Fitting a two-helix minibinder to RimM, swap by swap

The target is RimM, the ribosome maturation factor from Pseudomonadota, a protein that helps assemble the small ribosomal subunit. The binder is an 83-residue minibinder made of two helices joined by a short turn. Both the structures and the binding outcomes described here are computed, not measured, so whether any of these designs really binds is unknown.

Target sequence: MKSAHKPVELGYISAVHGIKGWVKVHSWTKPMEAIFNYQPWLLEKDKKPVNIVDGRKQGKGLAALLPDYEDREQAARLVGQKIFCRREQLPATEKDEYYWSDLEGLEVRTTHGESLGRVERMMDTGANDVMVIRGDRERLVPFVQGQYVTRVDLEEKLIEVDWDPEF
Starting design: QEKEKRLRKRQKKMLARPLLKASRRYKEAKRRLREGIRRGASEDELERLYEEFRRTRRLYAFFSSMFEEFMRMEEELERRARQ

Predicted complex (target, then binder):
Amino acid sequence: MKSAHKPVELGYISAVHGIKGWVKVHSWTKPMEAIFNYQPWLLEKDKKPVNIVDGRKQGKGLAALLPDYEDREQAARLVGQKIFCRREQLPATEKDEYYWSDLEGLEVRTTHGESLGRVERMMDTGANDVMVIRGDRERLVPFVQGQYVTRVDLEEKLIEVDWDPEF
Amino acid sequence: QEKEKRLRKRQKKMLARPLLKASRRYKEAKRRLREGIRRGASEDELERLYEEFRRTRRLYAFFSSMFEEFMRMEEELERRARQ
């Protein structure tokens, strides 16, 4: 079993919500509510699995209630923590869909063969994902397939991009 | 916490750099397009200038949106800390 080596980041706890222990959740999943389907969650600090008591869409965001957090003061200790799950909790991806954990560490190369480095991590900007690439310098390249990203090859551990290496 | 504040400050600089670069390229592309129109450049040259203008505008919009999202998250975290 490979799940214990690298948990998959799903989102983070962004704020306290109300006075009864609820928190606001920012989700990287698409749709955003899918984060509730990937339980138990693993919180960044203690990494112990936790199943939420309740979760729902709240306006443009999400709210969740975790066990043992019953007031605002207790809930505040959760704010800022990233939410992970084990990889095997994720469904198999469809063709041309990729988990962020599958992209991390891949080499990024331009369509002309110039290496930009390796994907250090992914970021969600609301509209599209961005690859944070560590190489001779740090680069941010939008993960937009068919535009900036021309090929993803998990077997060769390579991402090909249409990108100005001087940018 | 002080450690988390330093990390967020570093992340802000990381996001600002490509935004600034994209902004400069967009402004230059816009200026060259306006100049080309003023001087009556050929259809081929104008087409290339429009293509570059649209390309730089798209990339600038992307990084601008990314930076705005980061700043919104920062404001939310600071607002929470005061409650």
């Amino acid at each position: 079993m490979k799940s214990a080596h690298k948990p998959v980041e799903l989102g983070y706890i962004s704020a306290v919500h109300g006075i009864k222990g609820w928190v606001k959740v920012h989700s990287w999943t698409k749709p955003m509510e899918a984060i509730f389907n990937y339980q138990p969650w693993l919180l960044e600090k203690d990494k112990k699995p936790v199943n939420i008591v309740d979760g729902r869409k709240q306006g443009k965001g999400l709210a969740a209630l975790l066990p043992d957090y019953e007031d605002r003061e207790q809930a505040a200790r959760l704010v800022g923590q990233k939410i992970f799950c084990r990889r095997e909790q994720l469904p198999a991806t469809e063709k041309d869909e990729y988990y962020w954990s599958d992209l991390e560490g891949l080499e990024v190369r331009t369509t002309h063969g110039e290496s930009l480095g390796r994907v250090e991590r992914m970021m969600d900007t609301g509209a599209n994902d961005v690859m944070v690439i560590r190489g001779d310098r740090e680069r941010l390249v939008p993960f937009v397939q068919g535009q900036y990203v021309t090929r993803v090859d998990l077997e060769e551990k390579l991402i090909e991009v249409d990108w100005d290496p001087e940018f | 916490q002080e450690k988390e504040k330093r990390l967020r400050k570093r992340q802000k600089k990381m996001l600002a750099r490509p935004l600034l670069k994209a902004s400069r390229r967009y402004k230059e592309a816009k200026r060259r397009l306006r100049e080309g129109i003023r001087r009556g450049a050929s259809e081929d040259e104008l087409e290339r200038l429009y293509e570059e203008f649209r390309r730089t505008r798209r990339l600038y919009a992307f990084f601008s949106s990314m930076f705005e999202e980061f700043m919104r998250m920062e404001e939310e975290l600071e607002r929470r800390a005061r409650q």

The starting design lays both helices across a largely greasy face of the target. From helix 1, M14 touches the target's L140, L15 touches M123, and K21 lies against F167 with its positive charge near that of R137. R25 also covers F167 and forms a salt bridge with D164. From helix 2, L59 and F63 sit among the target's aromatic residues, L59 against Y148, W163 and F167, and F63 against L140, W163 and F167. F62 meets N128, V130 and P142, while M66 reaches T125, V130 and L140. Near the end of the helix, R80 rests on V79. This design is the first template. Each candidate changes the current template, and a candidate predicted to bind better replaces it.

The first candidate carries E76P. Once E76P is introduced, the interaction between this binder and the target is predicted to persist essentially unaltered, so the template stays. Position 76 lies late in helix 2 and has no lasting contact with the target before or after the swap. Proline often disturbs helices, but here it probably matters little because the site is away from the interface. Elsewhere, the binder's Q11 comes to rest on the target's M123.

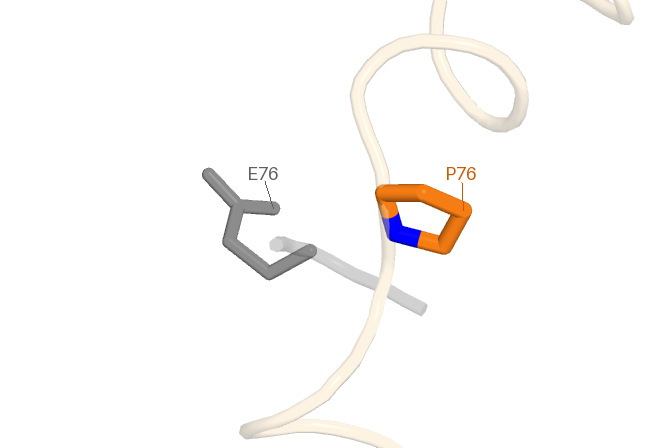
Close-up of E76P, with the old side chain in gray and the new one in orange; no target residue is near enough to be drawn. These views use one predicted model apiece and draw its polar contacts as dashes; the discussion ignores those that don't recur across predictions.

The next candidate is S65R, in helix 2. If S65R is introduced, the expected verdict for binding is no real change, and the template is kept. S65 only grazes the target's T125, and R65 only grazes A127, with the binder settling in a slightly different pose. The long, charged side chain seems to find no partner that would repay its size.

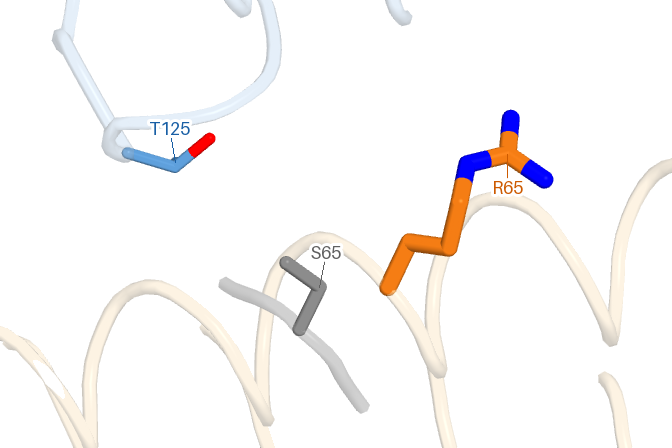
Close-up of S65R beside the target's T125.

L59F comes next, at a helix 2 position in the aromatic pocket. The L59F variant is predicted to bind less strongly than the template, which therefore stands. L59 fits against the target's Y148, W163 and F167, but with phenylalanine the model no longer settles on a reliable interface. Both side chains are greasy, so the likely problem is the bulk and shape of the ring rather than its polarity.

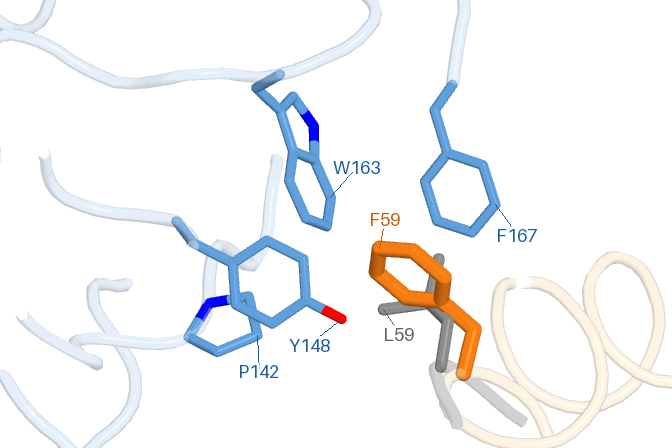
Close-up of L59F, drawn in the template's pose, with the target's P142, Y148, W163 and F167.

Another candidate joins K21R + L59A + E76K. This variant is predicted to be a far weaker binder than the template, and none of its swaps is carried forward. K21 lies on the target's F167, L59 fills the aromatic pocket, and E76 touches nothing. With all three changed, no trustworthy interface remains. Alanine gives up much of leucine's greasy surface, which may contribute, but the trio cannot show which swap is to blame.

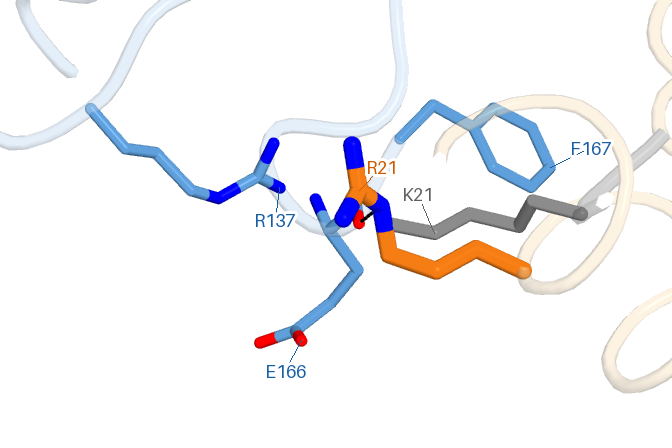
Close-up of K21R, one of three swaps in this candidate, with the target's R137, E166 and F167.

L59E puts a negative charge in the same pocket. Once L59E is introduced, the interaction is predicted to hold at about the same strength, and the template is unchanged. E59 keeps only F167 of the three aromatic contacts, and the binder shifts. In the new pose Q11 meets the target's M123, R17 forms a salt bridge with E138, and K21 hydrogen-bonds to the backbone of F167. These gains may offset the lost greasy contact.

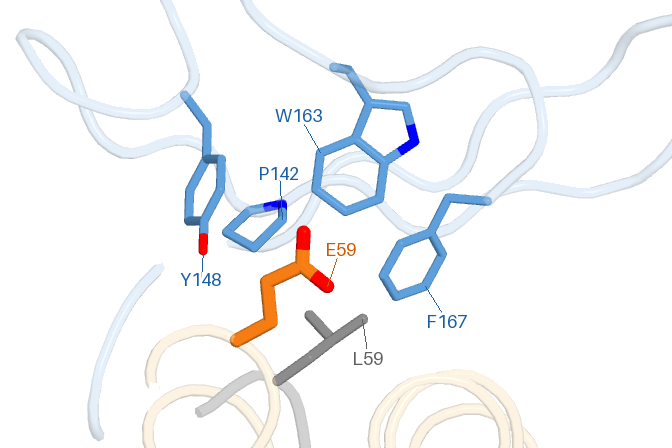
Close-up of L59E with the target's P142, Y148, W163 and F167.

R25I changes a helix 1 residue near the target's C-terminal end. If R25I is introduced, the verdict for binding is expected to be no clear change, so R25 remains. Isoleucine cannot keep the salt bridge to the target's D164, though it still covers F167. Elsewhere, F62 gains contact with Y148, while R10 comes near the like-charged R121. The greasy contact that survives may be enough to make up for the lost charge pair.

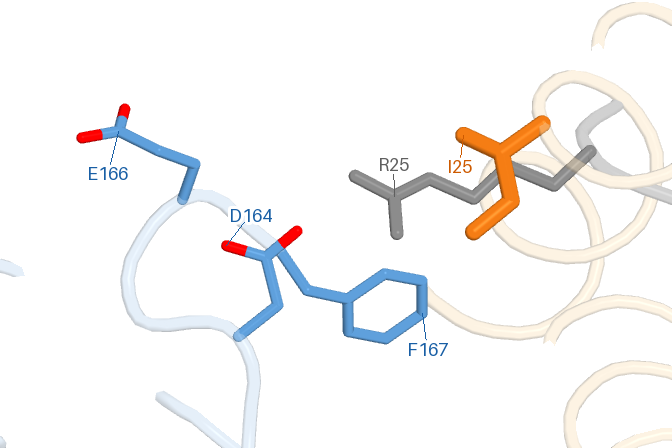
Close-up of R25I with the target's D164, E166 and F167.

A further candidate combines A22V + L77G + R80E. The variant is predicted to bind far less strongly than the template, which is retained. A22, in helix 1, makes only slight contact with the target's F167; L77, in helix 2, has no lasting contact; and R80 rests on V79. The model finds no dependable interface for the trio. Glycine tends to loosen helices, which could matter here, but the swaps were not separated.

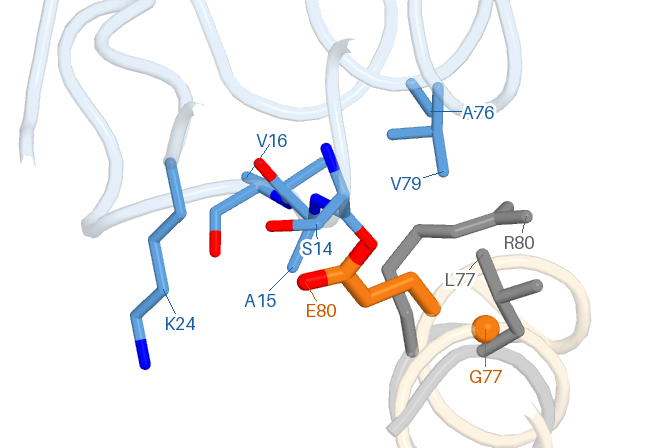
Close-up of L77G and R80E, drawn in the template's pose, with the target's S14, A15, V16, K24, A76 and V79.

K21R + E69A + R80K follows. This variant is predicted to be no different from the template in binding, and the template stays. R21 does what K21 did, lying on the target's F167 with its charge near R137. A69 rests on A127, where E69 merely brushed T125, and K80 lets go of V79. F62 also meets Y148, Q11 meets M123, and F70 forms a backbone-to-backbone hydrogen bond with T125. Exchanging one positive residue for another probably changes little here.

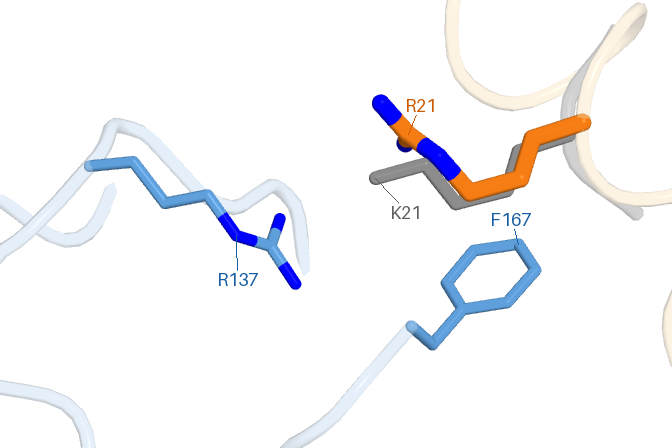
Close-up of K21R, one of three swaps in this candidate, with the target's R137 and F167.

Q83E alters the binder's last residue, in the loose tail after helix 2. Once Q83E is introduced, the interaction is predicted to carry on much as before, and the swap is not kept. Neither side chain has a lasting contact with the target, so the added negative charge probably has nothing nearby to act on.

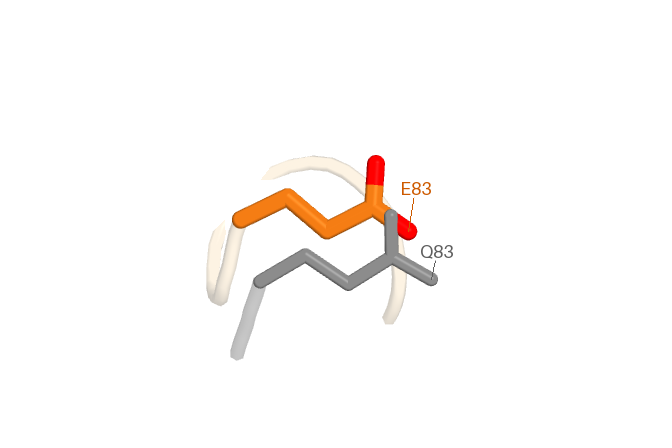
Close-up of Q83E; no target residue is near enough to be drawn.

E76D returns to the position where proline was tried. If E76D is introduced, the expected verdict is again no meaningful change, and E76 stays. Aspartate keeps the negative charge on a shorter side chain, and neither version holds a steady contact with the target. The result fits a site outside the interface.

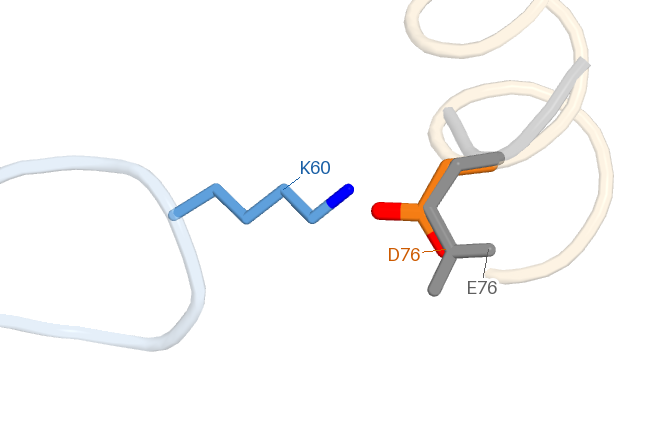
Close-up of E76D, with the target's K60 as the nearest residue drawn.

The next candidate carries M14Y + F62L + L77V. The variant is predicted to bind about as strongly as the template, which is left as it was. Y14 spreads over the target's R121, M123, E138 and L140, where M14 touched only L140. L62 meets P142 and Y148 but leaves N128 and V130. V77, like L77, touches nothing. The pose shifts, bringing Q11 to M123, P18 to L140 and F63 to P142. Gains at one site may be paid for by losses at another.

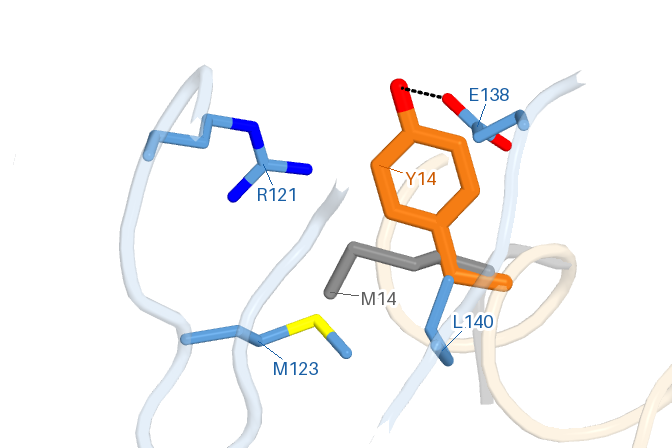
Close-up of M14Y, one of three swaps in this candidate, with the target's R121, M123, E138 and L140.

M66N replaces a greasy helix 2 residue with a small polar one. The M66N variant is predicted to be a far stronger binder than the template and becomes the new template. M66 lay against the target's T125, V130 and L140. N66 instead hydrogen-bonds to T125 and N128, including the backbone of N128. Q11 now meets M123, P18 meets L140, and F70 forms a backbone-to-backbone hydrogen bond with T125. Asparagine's polar group probably suits this polar loop better than methionine does.

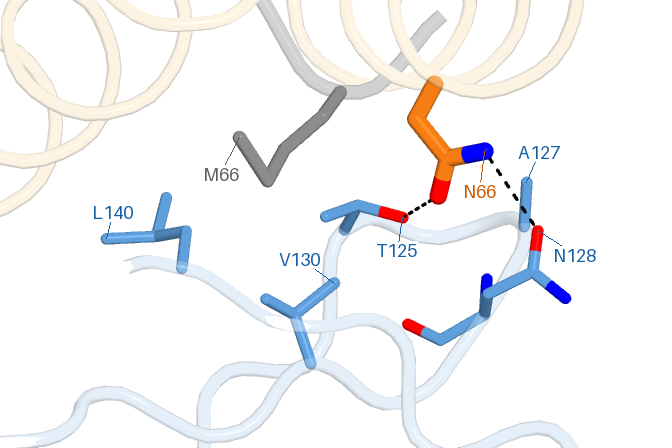
Close-up of M66N with the target's T125, A127, N128, V130 and L140.

K21I is tried on the new template. Once K21I is introduced, the interaction between binder and target is predicted to weaken greatly, so K21 is kept. Isoleucine still covers the target's F167 and removes a positive charge from beside R137, which might have seemed helpful. Yet R17 now comes near R137, and N66 loses some of its contact with N128. These changes do not fully explain so large a drop.

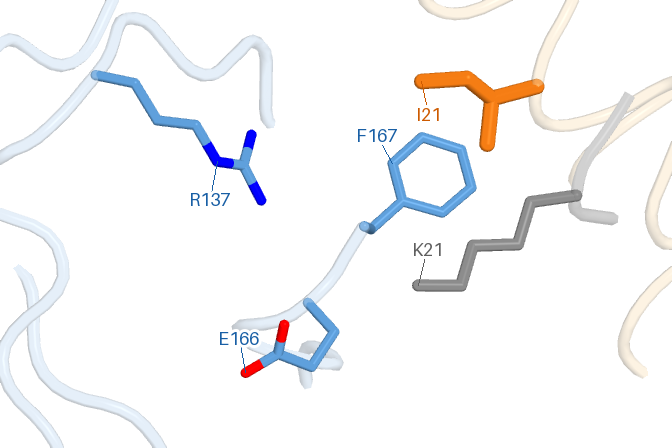
Close-up of K21I with the target's R137, E166 and F167.

Q11N shortens a polar side chain near the start of helix 1. If Q11N is introduced, the predicted verdict for binding is improvement, and N11 joins N66 in the template. Q11 lies on the target's M123. N11 keeps that contact and adds a hydrogen bond to R121. That extra polar contact is a plausible source of the gain.

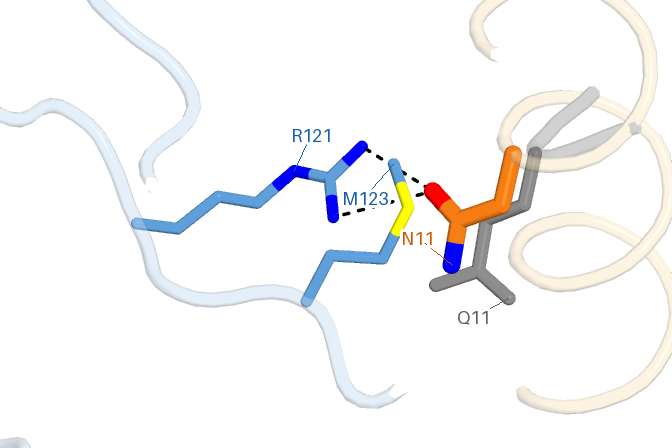
Close-up of Q11N with the target's R121 and M123.

R25I is now tested again on the improved template. The variant is predicted to bind about as strongly as the template, and R25 stays. By this stage R25 pairs with the target's D164, hydrogen-bonds to the backbone of E166 and covers F167. Isoleucine keeps only F167, while K21 takes up a hydrogen bond to the backbone of E166. That substitute may soften the loss.

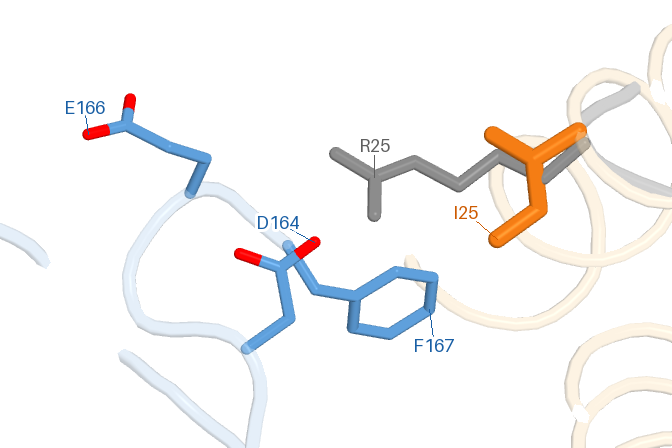
Close-up of R25I on the improved template, with the target's D164, E166 and F167.

L7W + R25E + E69P are introduced together. This variant is predicted to be a far weaker binder than the template, so none of the three is kept. L7 only skims the target's R121, R25 pairs with D164, and E69 lies on G126 and A127. The changed binder has no reliable interface. A negative residue facing the negative D164 should be unfavorable, and proline can disturb a helix, but the blame cannot be divided.

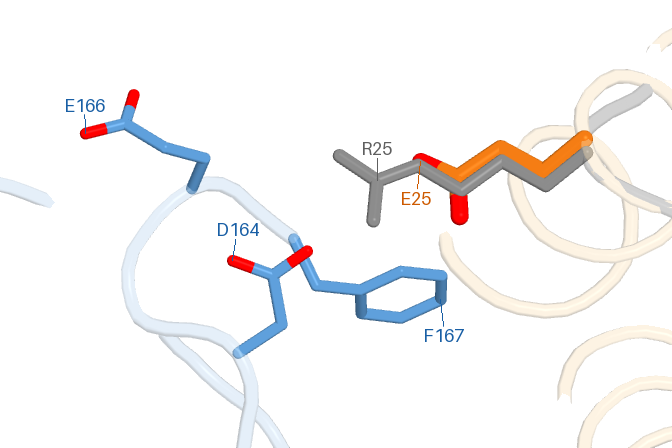
Close-up of R25E, one of three swaps in this candidate, with the target's D164, E166 and F167.

N66Q lengthens the side chain at position 66 while keeping its chemistry. Once N66Q is introduced, the interaction is predicted to weaken severely, and N66 remains. Q66 keeps the same listed contacts with the target's T125 and N128, hydrogen bonds included. However, L15 loses L140 and M73 loses T125, while F62 gains Y148. The longer side chain may crowd the neighbors, though the contacts only partly account for the size of the fall.

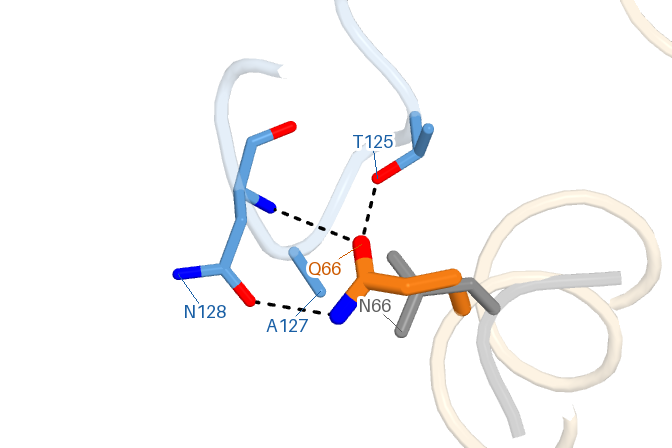
Close-up of N66Q with the target's T125, A127 and N128.

R25W + E52R + R54Y changes one helix 1 position and two in helix 2. If these swaps are introduced, the predicted verdict for binding is improvement, and all three enter the template. W25 gives up the salt bridge but covers the target's D164, E166 and F167. R52 forms a new salt bridge with D164, where E52 touched nothing. Y54, replacing another idle residue, lies on Y12 and G80 and hydrogen-bonds to the backbone of G80. Broad aromatic contact and a restored charge pair may both help, but their shares are unknown.

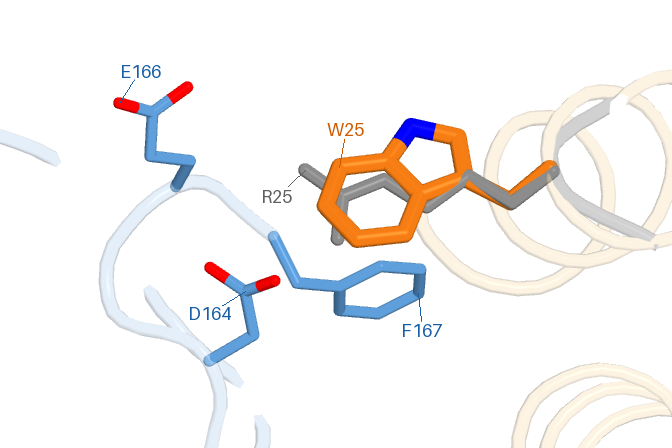
Close-up of R25W, one of three swaps in this candidate, with the target's D164, E166 and F167.

This last candidate is the best design overall, predicted to bind far more strongly than the starting one. It carries Q11N, R25W, E52R, R54Y and M66N.

Final design: QEKEKRLRKRNKKMLARPLLKASRWYKEAKRRLREGIRRGASEDELERLYERFYRTRRLYAFFSSNFEEFMRMEEELERRARQ

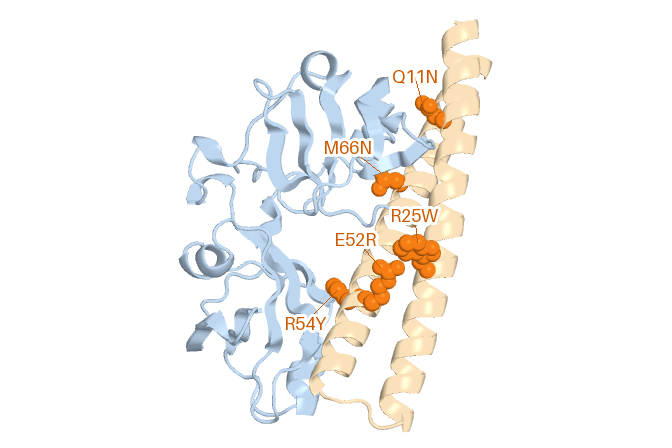
The whole final complex, with the target in pale blue, the binder in pale orange and the changed side chains as orange spheres.

What does this target want from a binder? The predictions favor a greasy core flanked by well-placed polar and charged contacts. In the final model, M14, L15, L59, F62 and F63 of the binder cover the target's M123, V130, L140, Y148, W163 and F167. At position 59, leucine is the safe choice: phenylalanine is predicted to be worse, while glutamate is tolerated only with a shifted pose.

The clearest lesson concerns position 66, facing the target's T125 and N128. It favors a short polar side chain: asparagine far outranks both methionine and the longer glutamine, so hydrogen bonds alone do not secure a good result. Position 11 likewise favors asparagine, which reaches R121 while keeping M123.

Position 21 favors a long, positive side chain over isoleucine, although arginine was tried only in combinations. Position 25 accepts arginine or isoleucine about equally, and tryptophan does well alongside R52 and Y54. Those three arrived together, so their separate worth is unproven. An acid at position 25 looks risky beside D164, but that too was seen only in a group.

Positions 76 and 83 lie outside the interface, and the single swaps there are predicted to change little. The predictions favor spending effort where a side chain can meet the target, matching its size as well as its polarity, and testing grouped swaps separately before trusting any one of them.